# Mutations in a minibinder against a bacterial winged helix-turn-helix domain-containing protein

Target sequence: MPNLVFTPVPHGTVYDAKILSFCYYQAHKVSEIAEYLGVSDSTYFRKQVLENLAENQYLERSKVLRAVYYKTNPKMVRIQ

Starting binder sequence: NPPPTAAELAPKPEDLKDPGPLTPEEQALYRMVMDQAPPGDVRYLIRDIKESIRESSSASRRRALRRALYLVLKAQ

Computed backbone of the complex, before any changes:
Amino acid sequence: MPNLVFTPVPHGTVYDAKILSFCYYQAHKVSEIAEYLGVSDSTYFRKQVLENLAENQYLERSKVLRAVYYKTNPKMVRIQ
Amino acid sequence: NPPPTAAELAPKPEDLKDPGPLTPEEQALYRMVMDQAPPGDVRYLIRDIKESIRESSSASRRRALRRALYLVLKAQ
Repeated sequence: MPNLVFTPVPHGTVYDAKILSFCYYQAHKVSEIAEYLGVSDSTYFRKQVLENLAENQYLERSKVLRAVYYKTNPKMVRIQ
Repeated sequence: NPPPTAAELAPKPEDLKDPGPLTPEEQALYRMVMDQAPPGDVRYLIRDIKESIRESSSASRRRALRRALYLVLKAQ
């Protein structure tokens, strides 16, 4: 996973850097991201962490069948 | 949510043909579909894929979905 440089996310969390690195080369579903971070797949995590990153354009959100996937927007980050 | 009927699950001739090589973007979408395959009973997955094919306006998205449908049906 790459080390990334990016502008601090408005209302960001300590998870932002790990999420953006994890999702940089491959989209991941929410349960995989939660498992990677060792956090619960909660309404807080979905709304305040992931949706915040997507609303600020750091993540691209896609729904495929029944699951939501996130991939890091390469325009919003640089590989260090 | 009722289980799929035999009519809904019935393969059409086009469902049994491999759509061929996928672009990298189509392959990524196919992988996402297959990551959602449950162990065991795939009847709900088959119906979901068929519905997604009908709803998609993108030829490349339909190709990825048809690859997934082909492989799921072949494994039955």

All structures, and all gains and losses in binding, were computed rather than measured.

## Q36F and I49F

Binder Gln36 (helix 1) hydrogen-bonded to target Tyr69 and the backbone of Val64, Arg66 and Ala67; binder Ile49 (helix 2) grazed target Leu65. With Q36F and I49F applied, predicted binding was greatly reduced. No reliable complex emerged. Phenylalanine cannot replace the amide's hydrogen bonds, although either mutation could have been responsible.

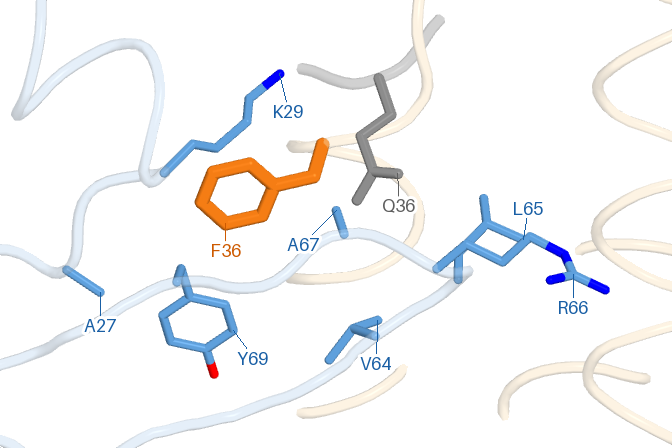
Q36F, with the old side chain gray, the new one orange, and target residues including Val64, Arg66, Ala67 and Tyr69 blue. The close-ups each come from a single predicted structure, whose polar contacts are dashed; the text counts only contacts that most of the models share.

## Q36E

Besides forming hydrogen bonds, binder Gln36 lay against target Leu65. The Q36E mutant was dropped, being predicted to bind worse. Glutamate paired with target Lys29 and retained the Tyr69 bond, but lost all three backbone bonds, probably in part because a carboxylate cannot donate hydrogen bonds.

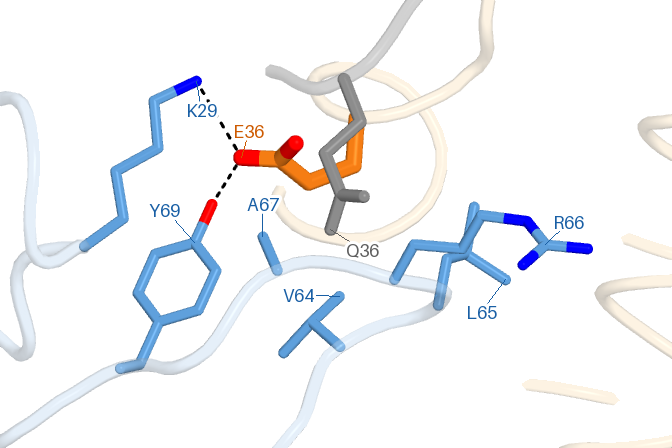
Q36E with target Lys29, Val64 to Ala67, and Tyr69.

## M32L and S52Y

Binder Met32 (helix 1) rested against target Val64 and Tyr69, bonding to the latter through its own backbone; binder Ser52 (helix 2) brushed target Leu65. Carrying M32L and S52Y, the design was predicted to be far weaker than the incumbent. Its placement was uncertain, and the two effects could not be separated.

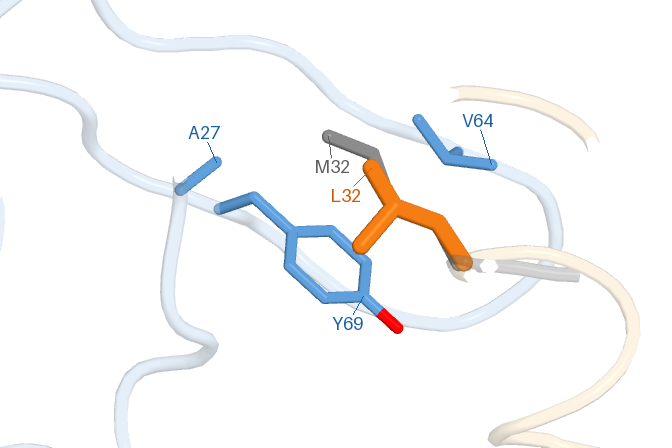
M32L with target Ala27, Val64 and Tyr69.

## M32I and S52L

The same binder residues, Met32 beside target Val64 and Tyr69 and Ser52 near target Leu65, were changed again. For M32I with S52L, computed binding was much lower. No dependable model formed; branching at 32 or bulk at 52 may have interfered.

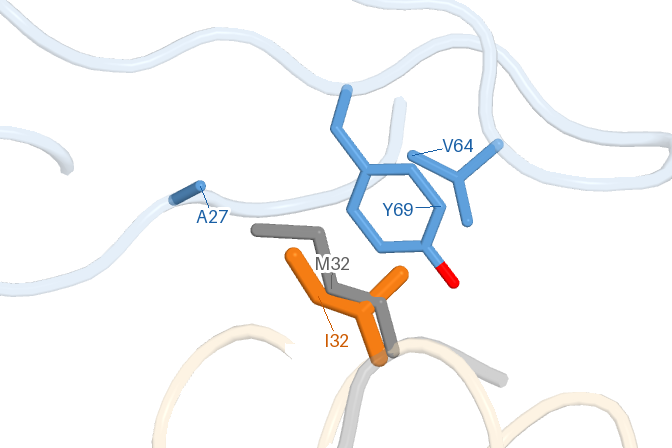
M32I with target Ala27, Val64 and Tyr69.

## M32E

Binder Met32 offered a flexible, nonpolar chain to target Val64 and Tyr69. With M32E introduced alone, predicted affinity fell sharply. The binder found no settled position, suggesting that this hydrophobic patch did not accommodate a charge.

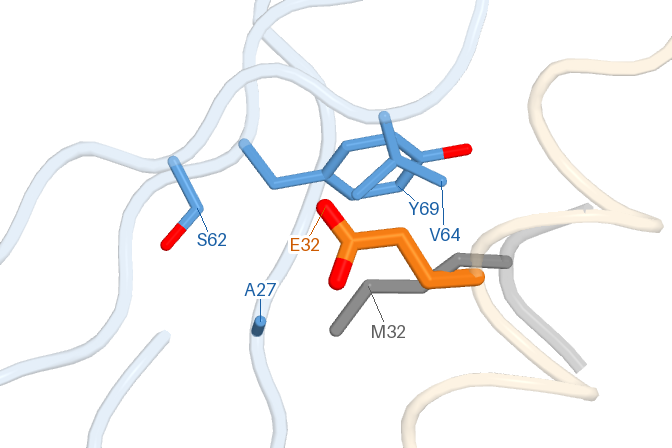
M32E overlaid on the earlier design's pose, with target Ala27, Ser62, Val64 and Tyr69.

## L29F and D48Q

Binder Leu29 (helix 1) contacted target Val64, and binder Asp48 (helix 2) formed a salt bridge with target Arg66. The predicted consequence of L29F and D48Q for complex formation was a large loss. Docking became unreliable. Neutral glutamine cannot form the salt bridge, a plausible but unisolated cause.

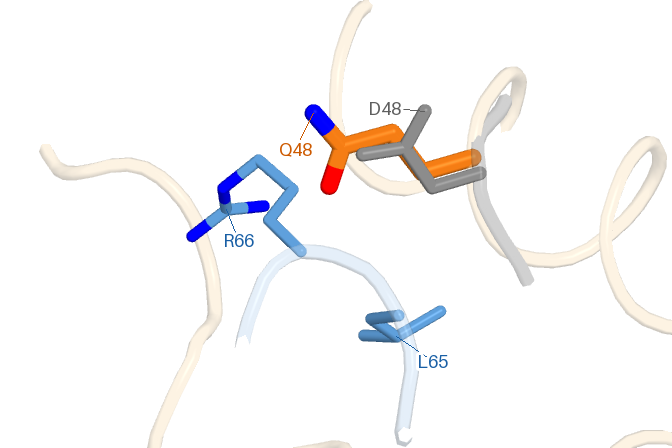
D48Q with target Leu65 and Arg66.

## I49Q

Binder Ile49 made only marginal contact with target Leu65. With I49Q applied, modelled binding was severely reduced. No credible complex remained. So small a contact hardly explained this; isoleucine may also have supported the binder's own hydrophobic core.

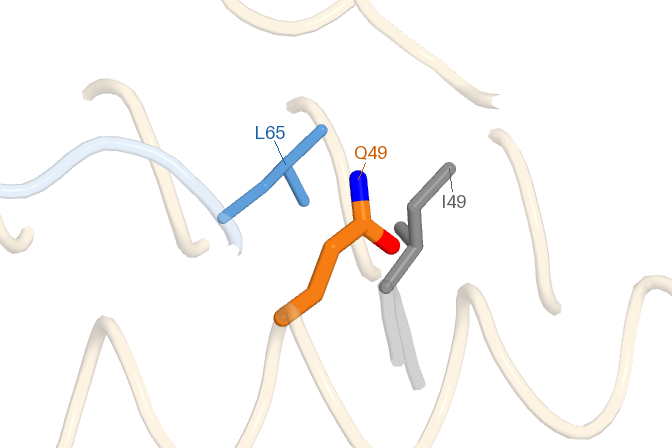
I49Q with target Leu65.

## D35Q and L45F

Binder Asp35 (helix 1) sat near the like-charged target Glu32, and binder Leu45 (helix 2) scarcely reached target Leu65. The D35Q/L45F mutant was predicted to bind better and became the incumbent. Gln35 lay against target Lys29 and hydrogen-bonded to Glu32 and Tyr69, while Phe45 engaged target Leu65, which binder Gln36 no longer touched. Relief of repulsion and added nonpolar contact were both plausible contributors.

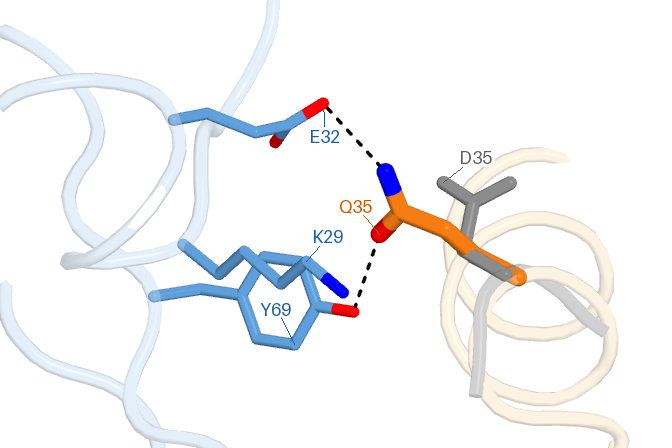
D35Q with target Lys29, Glu32 and Tyr69.

## Q36E in the D35Q/L45F background

Binder Gln36 still bonded to target Tyr69 and the backbone of Val64, Arg66 and Ala67. Carrying Q36E, the design was expected to bind far more weakly than the incumbent. Glutamate bonded to the target backbone at Leu65, Arg66 and Ala67, but not to Val64 or Tyr69. Despite some gains elsewhere, binder Val33 lost target Leu65, and binder Gln35 lost target Lys29 and Glu32. In both backgrounds, the acid apparently disturbed neighboring contacts.

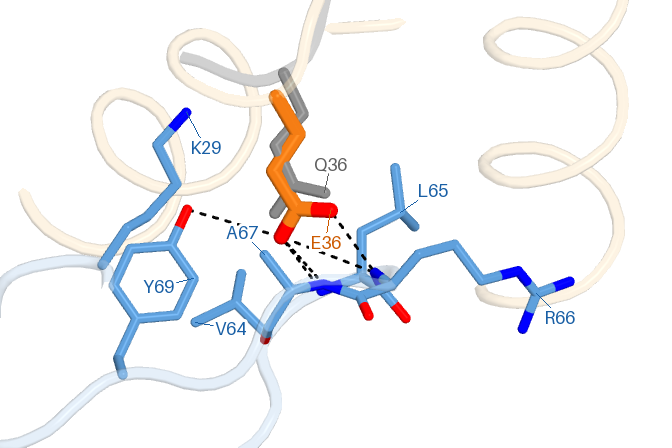
Q36E with target Lys29, Val64 to Ala67, and Tyr69.

## L29F

Binder Leu29 leaned against Val64 on a target strand. For L29F alone, predicted binding was higher, and the mutation was retained. The larger ring presumably covered Val64 better. Binder Gln36 regained target Leu65 but lost its Tyr69 bond, and binder Arg61 lost a bond to the target Lys63 backbone. The result cast suspicion on D48Q in the earlier pair, although the background had differed.

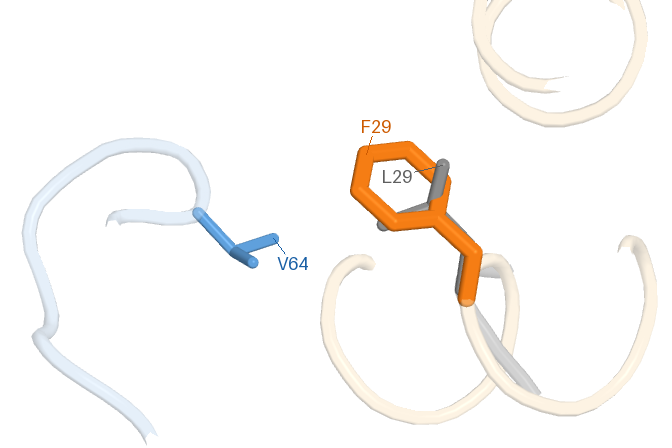
L29F with target Val64.

## F45Y

Binder Phe45 lay against Leu65 in a target loop. With F45Y introduced, computed affinity fell. Tyrosine kept that contact, so the contacts offered no explanation; its hydroxyl may have been poorly suited to nonpolar surroundings.

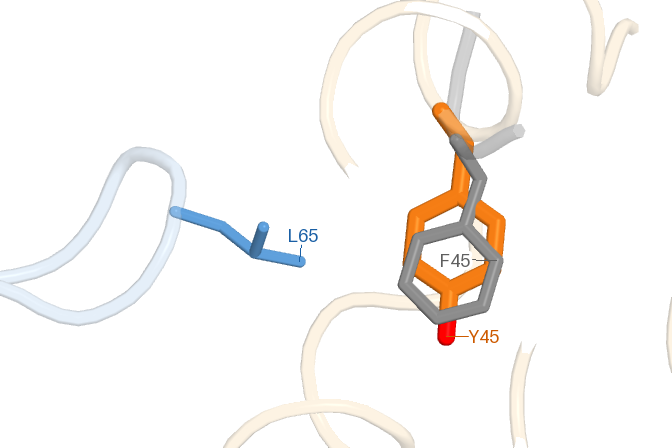
F45Y with target Leu65.

## F29Y

Binder Phe29 covered target Val64. F29Y brought a large predicted loss in complex formation. Tyrosine kept that contact and bonded to the target Lys63 backbone, but the binder shifted. Its Met32 lost the bond to target Tyr69, and its Gln35 lost target Lys29 and Glu32. One new hydrogen bond seemingly came at the expense of several established contacts.

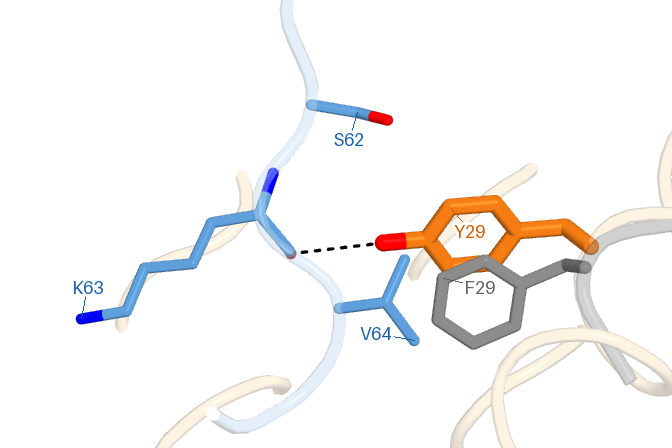
F29Y with target Ser62, Lys63 and Val64.

## M32D and Q35A

Binder Met32 contacted target Val64 and Tyr69, while binder Gln35 touched target Lys29 and bonded to Glu32 and Tyr69. With M32D and Q35A applied, predicted binding was drastically reduced. No trustworthy arrangement resulted. Either the charge at a nonpolar site or the missing amide could have accounted for this.

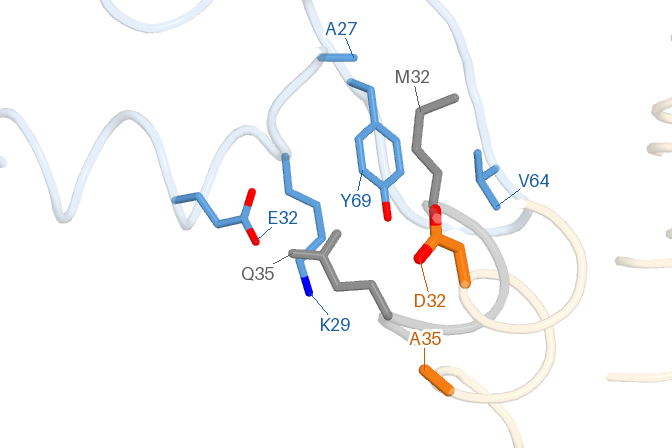
M32D and Q35A with target Ala27, Lys29, Glu32, Val64 and Tyr69.

## R61K

Binder Arg61 (helix 3) now only skimmed target Ser62. The R61K mutant was discarded, with weaker predicted binding. Lysine preserved the charge but made no persistent target contact; so minor a change left the cause unclear.

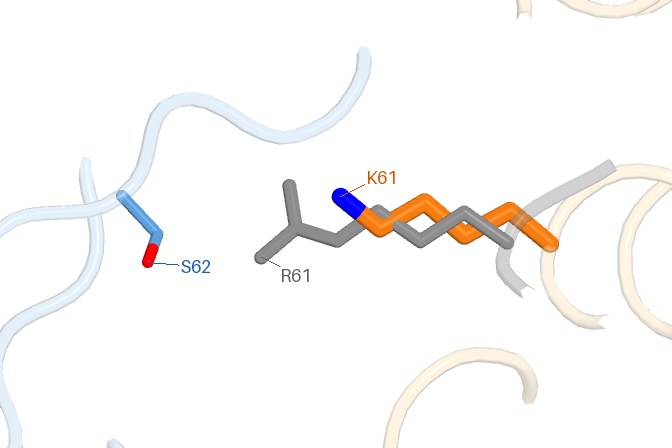
R61K with target Ser62.

## M32F

Binder Met32 remained against target Val64 and Tyr69. Carrying M32F, the design was modelled as a much weaker binder than the incumbent. It could not be placed with confidence. Hydrophobicity alone appeared insufficient, perhaps because a rigid ring could not fit where methionine did.

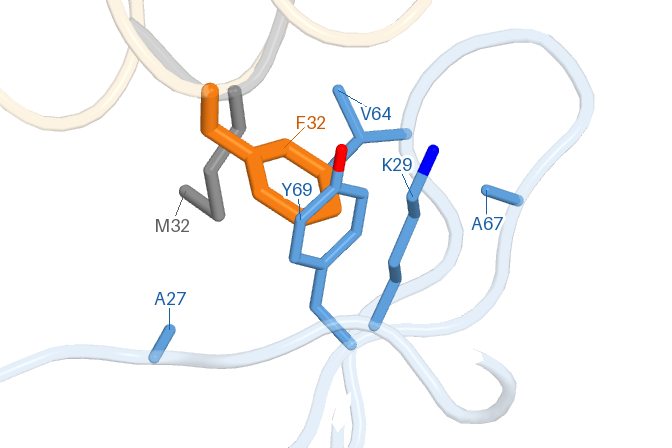
M32F overlaid on the earlier design's pose, with target residues including Ala27, Val64 and Tyr69.

## V33T and Q36L

Binder Val33 (helix 1) and Gln36 both touched target Leu65, and Gln36 held its three bonds to the target backbone. For V33T with Q36L, expected binding was far lower. The complex was poorly defined. Threonine added polarity beside a leucine, and Leu36 had no side-chain hydrogen-bonding groups; either may have mattered.

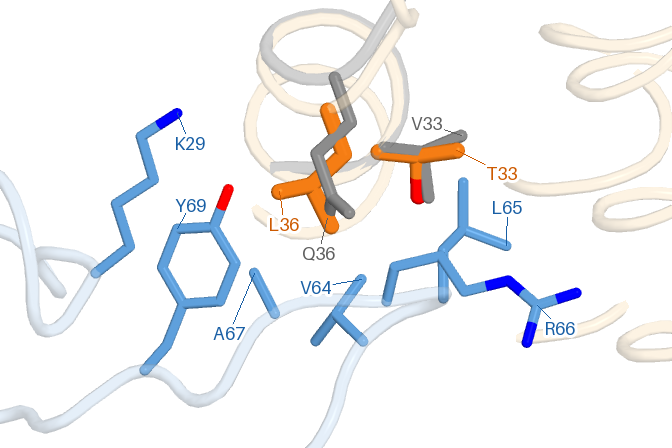
Q36L and V33T overlaid on the earlier design's pose, with target residues including Val64 to Ala67.

## M32I

Binder Met32 lay against target Val64 and Tyr69, with its backbone bonded to the tyrosine. With M32I introduced alone, predicted affinity fell steeply. No convincing complex formed. Together with the other substitutions here, this suggested a need for a long, unbranched, nonpolar side chain.

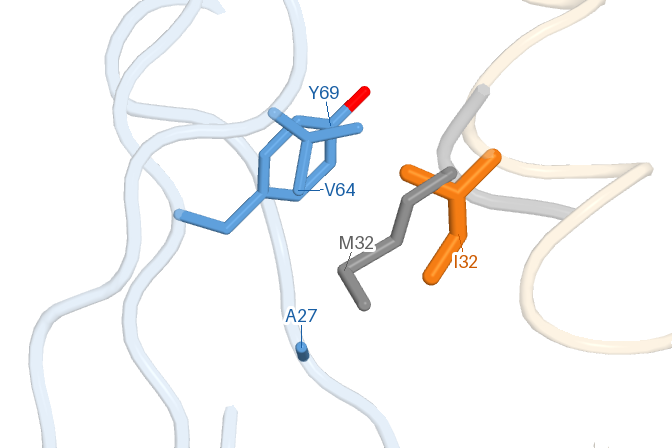
M32I with target Ala27, Val64 and Tyr69.

## R61L

Binder Arg61 had only a glancing contact with target Ser62. The predicted consequence of R61L was a gain in binding, and the mutation was kept. Leucine lightly touched target Lys63 and Val64. Binder Met32 gained target Ala27, binder Gln36 recovered its bond to target Tyr69, and the binder's Leu65 met the target's Leu65. Given the lysine result, replacing a positive charge with a nonpolar group may have let the interface settle more closely.

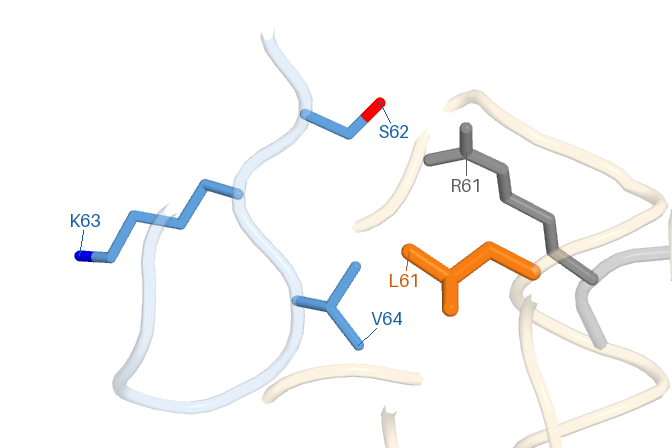
R61L with target Ser62, Lys63 and Val64.

## What the predictions favored against this target

The best design combined D35Q, L45F, L29F and R61L. It had a confidently modelled interface and was predicted to bind far better than the starting design.

Final binder sequence: NPPPTAAELAPKPEDLKDPGPLTPEEQAFYRMVMQQAPPGDVRYFIRDIKESIRESSSASLRRALRRALYLVLKAQ

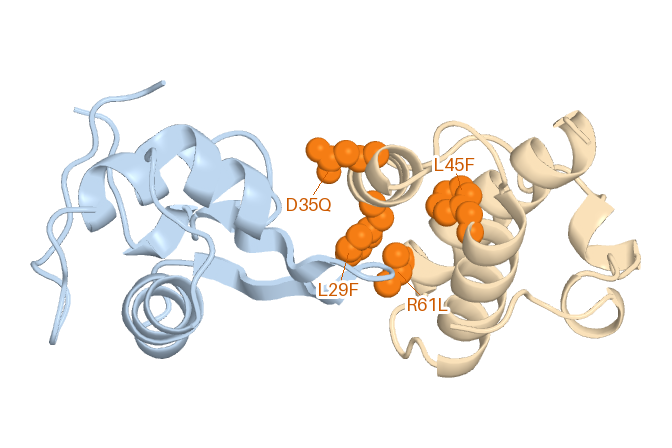
The final complex, with the target pale blue, the binder pale orange, and side chains differing from the start as orange spheres.

The predictions favored nonpolar cover for two target residues. Target Val64 was met by binder Phe29 and Met32, with Leu61 at the edge, and target Leu65 mainly by binder Val33, Phe45, Ile49 and Leu65. Phenylalanine was preferred to tyrosine at binder positions 29 and 45, and leucine to arginine or lysine at 61. No tested replacement for Met32 was tolerated.

Among polar contacts, the models favored binder Gln36 for the target backbone at Val64, Arg66 and Ala67, and for Tyr69. Neutral Gln35 bonded to target Glu32 and Tyr69, and Asp48 paired with target Arg66, although neither was varied alone. Binder Arg31, never mutated, contacted target Gln26 and the Ala27 backbone.

The predictions argued against acids at binder positions 32 and 36, branched or aromatic residues at 32, hydroxyl-bearing rings at 29 and 45, and polar glutamine at 49.